Mutational analysis of a minibinder against a Streptosporangiales phosphohistidine phosphatase

The starting design was an 85-residue helical minibinder that laid its second and third helices against a phosphohistidine phosphatase from Streptosporangiales. All structures, and all judgments of whether a mutation strengthened, weakened or maintained binding, were computed rather than measured.

Target sequence: MNTLIVLRHAKAAHVPGLADRQRPLTDRGEGDAGRAGDTLKSLGFSPDLVLCSPSERTRRTAELALAELSPDAPVHIETDIYEAYPDELVELIRRTGDEVSTLLLVGHNPGVHELVVSLTLARDLDKFPPGAFAVIETTEAWPDLGPGDGRLTHRWNPKD

Starting binder sequence: MSERREERAREFLELYERYKKLLRELGDPDFEPQRRIIERRMEEELRRVERGEGLSDREIERIKRFLEFFEAFLKKQRRKRRRRQ

A model of the two together, with the target as the first chain:
């Protein structure tokens, strides 16, 4: 049994003149990121490995979410997450070692929303707002993970 | 126009036909979310071509892998349906 947690970065500010990759979280976004981590902890999850996009907003989201959830989990910065198609995200996930039981991926829409829908056949996931997460369970080994192989077991939006 | 540019144009046209076929085969309402993903991505690529931006070999390969991902999804769903019948 492998668990994939997909987390969209929390709400980020639009700052005129600032490069997209440098956009910081809003105060609301920082709070939401912490609550996402607290909720995952309360559900009993503990990521063994984190794949995170290089942007400021994804790195800060991961930092805040992991603080009480899994502070010692290795965080791998993966440049390929930053504008990835869902198949490309699956390819990154497939590289995960078999010692990892719970993987956290922190990224961006539309890619992470499309990833969740593609892996799980979820029909009631019309939105995947900033700071939302989805928990996907699979019986596949990471290298064999493909479309439709996951079961959506938990979802959370910050305004829920 | 170079031979390589003409090759990429032909490759894109073949991928566009694969995309149209895939959408027809994903006509079941249960697959609406997957159809929307595919439509969005292919419309983005078509708009780039229509603007005259051309596609690199890397971009062609990305589209190819994207379509293969959903073609694998469709094959898996067809096997499940045959087993239930």
């Amino acid at each position: 049994m492998n668990t994939l947690i997909v987390l969209r970065h929390a709400k980020a500010a639009h700052v005129p003149g600032l490069a997209d990759r440098q956009r910081p979280l809003t105060d609301r976004g920082e709070g939401d990121a912490g609550r996402a981590g607290d909720t995952l902890k309360s559900l009993g999850f503990s990521p063994d490995l984190v794949l995170c996009s290089p942007s400021e907003r994804t790195r800060r989201t991961a930092e805040l979410a992991l603080a009480e959830l899994s502070p010692d989990a290795p965080v791998h910065i993966e440049t390929d997450i930053y504008e990835a198609y869902p198949d490309e995200l699956v390819e990154l996930i497939r590289r995960t070692g078999d010692e990892v039981s719970t993987l956290l991926l922190v990224g961006h829409n539309p890619g992470v929303h499309e990833l969740v829908v593609s892996l799980t056949l979820a029909r009631d996931l019309d939105k995947f707002p900033p700071g939302a997460f989805a928990v996907i369970e699979t019986t596949e080994a990471w290298p064999d993970l493909g479309p439709g192989d996951g079961r959506l077991t938990h979802r959370w939006n910050p305004k829920d | 126009m170079s031979e390589r540019r003409e090759e990429r144009a032909r490759e894109f046209l073949e991928l566009y036909e694969r995309y149209k076929k895939l959408l027809r085969e994903l006509g079941d309402p249960d697959f609406e979310p997957q159809r929307r993903i595919i439509e969005r991505r292919m419309e983005e690529e078509l708009r780039r071509v229509e603007r005259g931006e051309g596609l690199s070999d890397r971009e062609i390969e990305r589209i190819k892998r994207f379509l293969e991902f959903f073609e694998a999804f469709l094959k898996k769903q067809r096997r499940k349906r045959r087993r239930r019948q």

On binder helix 3, F66, F69, F70 and F73 covered a largely nonpolar surface that included target Y85, P86, V90, S118, L121 and P147. At the ends of this row, binder R62 and K76 formed salt bridges with target E88 and D149, respectively. On helix 2, I37 rested against target E114 and V117, R40 and R41 paired with target E114, Q34 hydrogen-bonded to the target V117 backbone, and E45 to target Y85. In the preceding binder loop, D30 paired with target R123. Each trial was built on and compared with the best design so far, the incumbent.

Trial 1 combined I37T and R62F and gave a much poorer predicted binder. The variant could not be placed reliably on the target, so its contacts were unknown. Phenylalanine could not reproduce the bonds from R62 to target E88 and the E83 backbone, and threonine brought a hydroxyl to a position that had lain against target V117. Either mutation could have been responsible, and neither was kept.

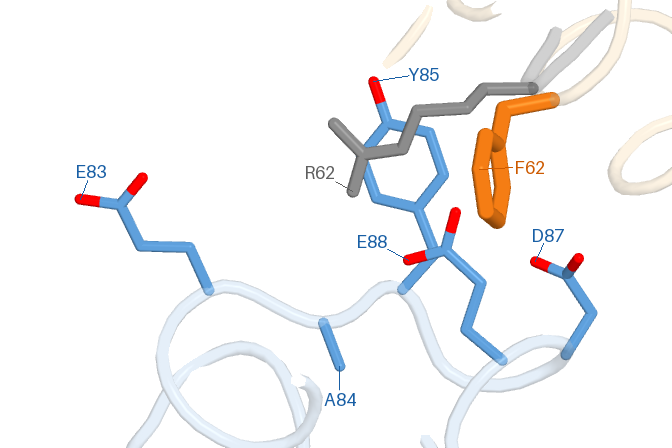
R62F laid onto the earlier pose near target E83, Y85 and E88, with the old side chain in gray, the new one in orange and target residues in blue. Each close-up shows one of several predicted models, with close polar atoms joined by dashes; the text counts only contacts that most of the models share.

Trial 2, F73Y, produced a poorer predicted binder and was discarded. The phenylalanine had touched target L121 and P147, whereas the tyrosine lay against P147 and G148. Binder K76 also lost its hydrogen bond to the target P147 backbone. The added hydroxyl gained no hydrogen bond and may have drawn the ring away from the leucine.

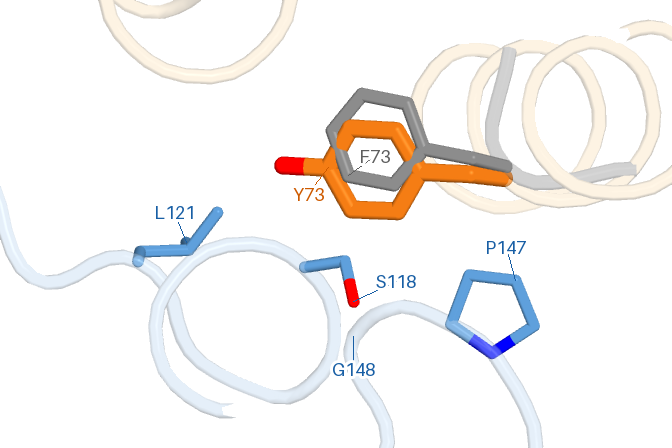
F73Y with target S118, L121, P147 and G148.

In trial 3, F73Q and K76E together made a far poorer predicted binder, which was also set aside. Q73 hydrogen-bonded to the target V117 backbone and met S118 and L121, but no longer covered P147. E76 only grazed target G148, giving up the lysine's bonds to P147 and D149. Elsewhere, binder R36 gained a salt bridge to target D126, while Q34 and R40 lost their polar links to target V117 and E114. Removing an aromatic ring and placing an acid near D149 were both plausible costs, but they could not be separated.

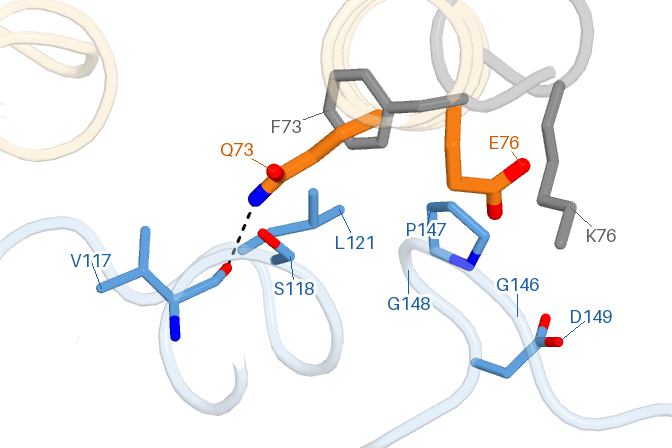
F73Q and K76E with target V117, S118, L121, P147, G148 and D149.

Trial 4 introduced E45Y on helix 2 and yielded a comparable predicted binder. The tyrosine preserved the hydrogen bond to target Y85 and also leaned against that residue. Farther away, binder F73 reached target G148 and K76 lost its bond to the target P147 backbone. The extra ring brought no net benefit, and E45 stayed.

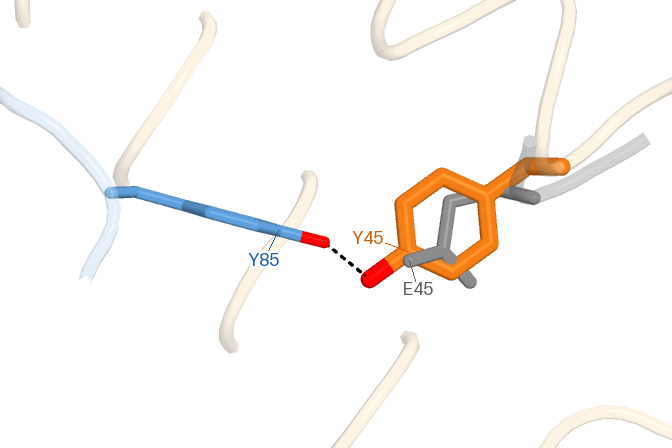
E45Y beside target Y85.

Trial 5, F70M, was neither a better nor a poorer predicted binder. Methionine kept the contact with target S118 but not that with P86, while binder F31, P33 and Q34 picked up contacts with target L121, V117 and T120, respectively. A flexible nonpolar side chain could apparently stand in for the ring. The incumbent was unchanged.

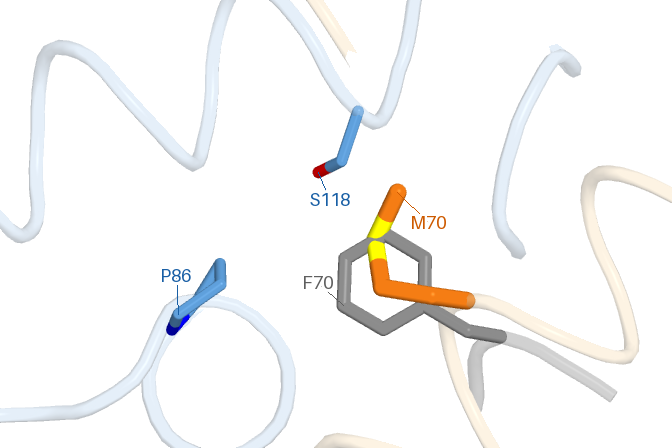
F70M with target P86 and S118.

In trial 6, I37V gave a similar predicted binder and was not adopted. Although smaller by a methylene group, valine still sat against target E114 and V117, which probably explained the tolerance. Added contacts from binder R41 to target E114 and from binder F73 to target G148 made no evident difference.

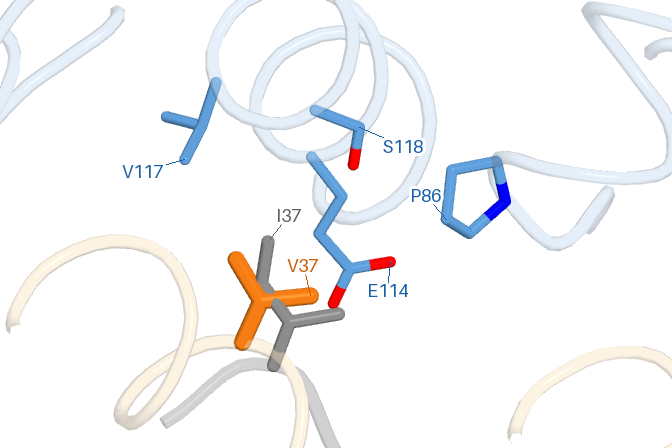
I37V with target P86, E114, V117 and S118.

Trial 7 paired F31Y with F73W, and the result was a better predicted binder. In the binder loop, F31 had made no lasting contact, but Y31 settled against target L121. W73 retained the contacts with target L121 and P147, extended to S118 and hydrogen-bonded to the T120 backbone. Binder Q34 also bonded to that backbone and I37 reached target H113, although R40 lost its salt bridge to target E114. Tryptophan offers a broad nonpolar face and a ring NH, which plausibly suited a hydrophobic patch edged by exposed backbone. Neither mutation was tested alone, however, and the pair was carried forward as the new incumbent.

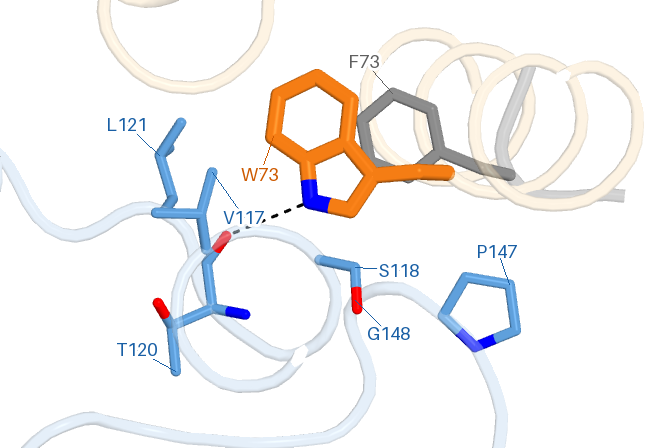
F73W with target S118, T120, L121 and P147.

Trial 8 repeated I37V in this background and gave a better predicted binder. Valine touched target H113, E114 and V117, just as isoleucine had, and the only gain was between binder P33 and target L125. The smaller side chain may have let the start of helix 2 sit closer to the target. Since the same mutation had been neutral in trial 6, its value seemed to depend on the surrounding residues. V37 joined Y31 and W73 in the incumbent.

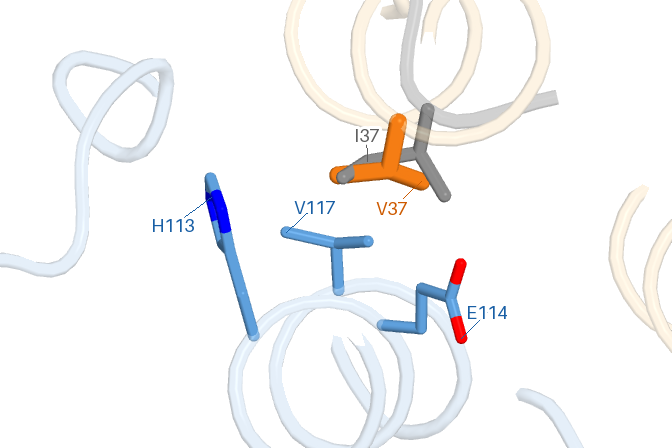
I37V with target H113, E114 and V117.

Trial 9, Y19S, left the design an equivalent predicted binder. Neither residue at this helix 1 position engaged the target consistently, so losing the ring presumably mattered little to the interface. Y19 was retained.

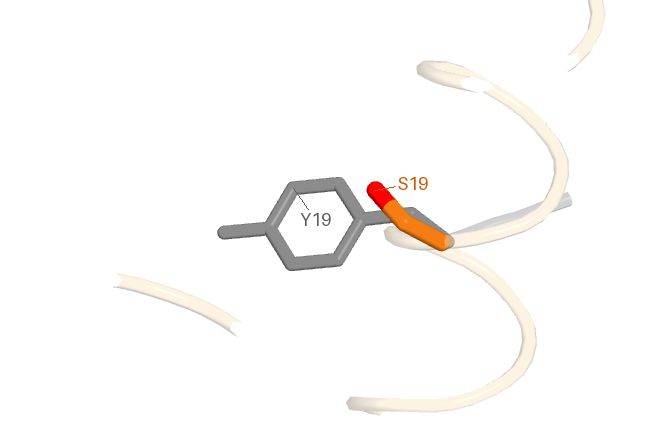
Y19S, with no target residue near enough to be drawn.

Trial 10 combined D30A and K64R and produced a comparable predicted binder. Alanine gave up the salt bridge to target R123 and merely brushed L121, while binder position 64 had no persistent contact as lysine or arginine. The loop salt bridge thus appeared dispensable, unless K64R had compensated indirectly. Neither mutation was carried forward.

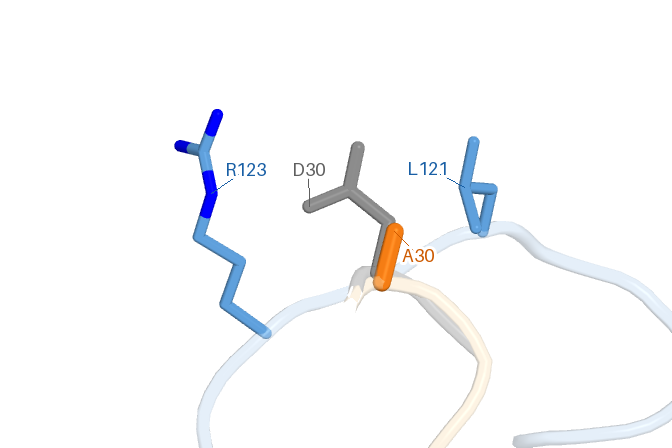
D30A with target L121 and R123.

In trial 11, E45N made a much poorer predicted binder and was rejected. In the incumbent, E45 had only marginal contact with target Y85, and the same was true of N45, so the contacts did not explain the result. Asparagine is a weak helix former and might have unsettled helix 2 in a way that tyrosine had not.

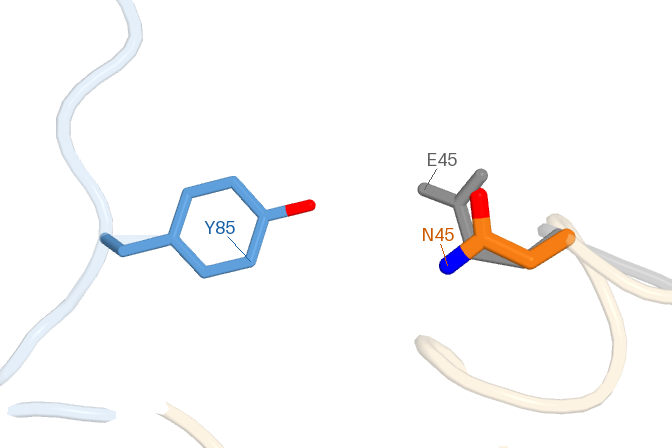
E45N beside target Y85.

Trial 12 tested F70Y, which proved a far poorer predicted binder. F70 had nestled against target V117 and S118, whereas the tyrosine hydrogen-bonded to S118 instead. Binder Q34 lost its bonds to the target V117 and T120 backbone, and P33 parted from target L125. Given the earlier tolerance of methionine, the site seemed to prefer a nonpolar side chain, and accommodating the hydroxyl may have displaced helix 2. F70 was kept.

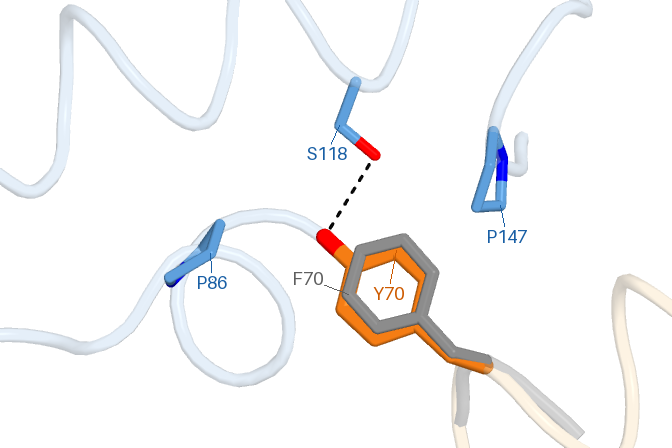
F70Y with target P86, S118 and P147, the old binder laid onto the new pose.

Trial 13, R62K, gave about as good a predicted binder as the incumbent and did not replace it. Lysine preserved the contact with target Y85 and the salt bridge to E88, but dropped the hydrogen bond to the E83 backbone. A long, positively charged side chain appeared to be sufficient here.

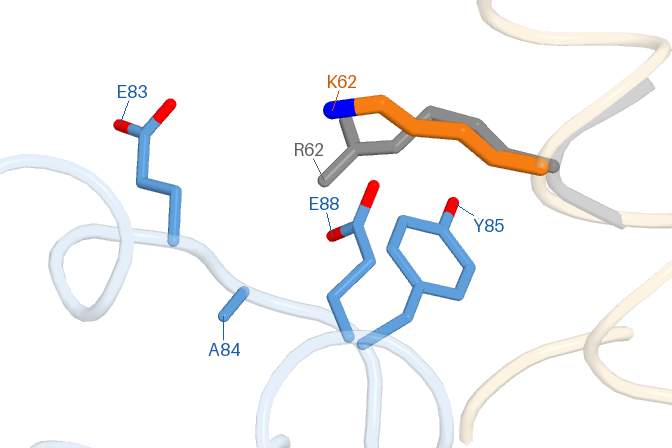
R62K with target E83, A84, Y85 and E88.

In trial 14, E25R resulted in a similar predicted binder. The charge reversal lay on helix 1, where neither side chain held a contact with the target, and it was not adopted.

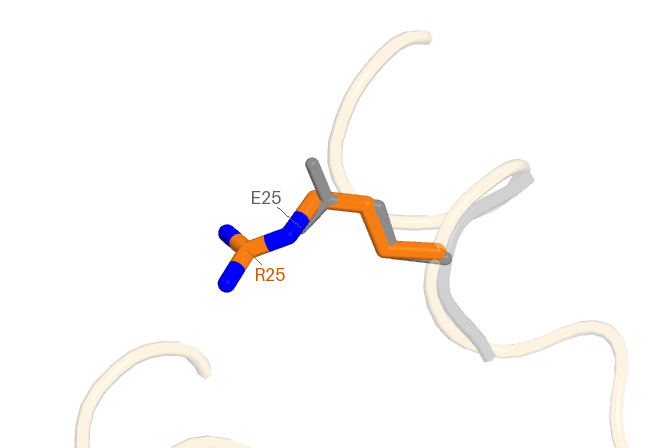
E25R, with no target residue close enough to appear.

Trial 15 introduced P29I and gave a much poorer predicted binder. The loop proline had made no stable contact, and isoleucine only skimmed target R123. Yet binder P33, V37 and F70 lost their contacts with target L125, H113 and V117, respectively. Proline restricts the backbone, so it may have held the loop in a shape that positioned the adjoining helix. P29 was retained.

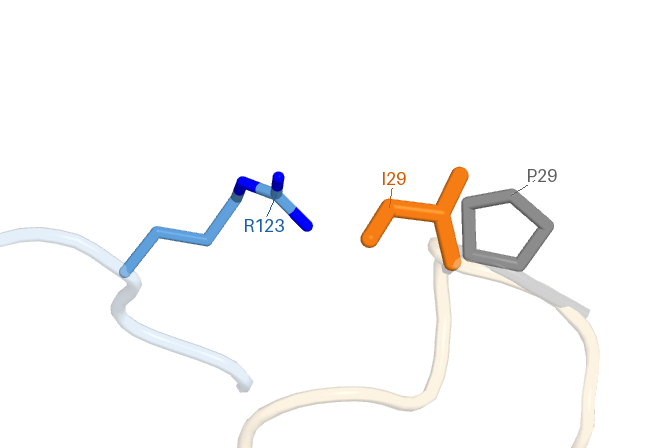
P29I near target R123, the old binder laid onto the new pose.

The best design overall was that of trial 8, which carried F31Y, I37V and F73W. It was a far better predicted binder than the starting design, and its interface was modelled with confidence.

Final binder sequence: MSERREERAREFLELYERYKKLLRELGDPDYEPQRRVIERRMEEELRRVERGEGLSDREIERIKRFLEFFEAWLKKQRRKRRRRQ

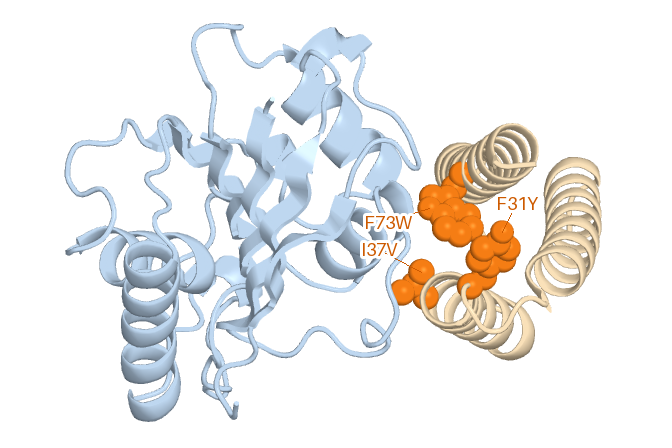
The final complex, with the target in pale blue, the binder in pale orange and the side chains changed by F31Y, I37V and F73W as orange spheres.

Taken together, the predictions favored a hydrophobic face on binder helix 3, with F66 over target Y85 and P86, F69 against V90 and P147, and a nonpolar residue at position 70 beside V117 and S118. They favored tryptophan at binder position 73 together with tyrosine at 31, both meeting target L121. In that setting, helix 2 did best with a compact valine at 37, while Q34 bonded to the target backbone and R41 paired with target E114. Positive side chains at binder positions 62, 65 and 76 matched the acidic target residues D87, E88 and D149, with lysine or arginine serving at 62. The predictions disfavored tyrosine at binder positions 70 and 73, the pairs I37T with R62F and F73Q with K76E, and also E45N and P29I, which were costly despite having little direct contact with the target.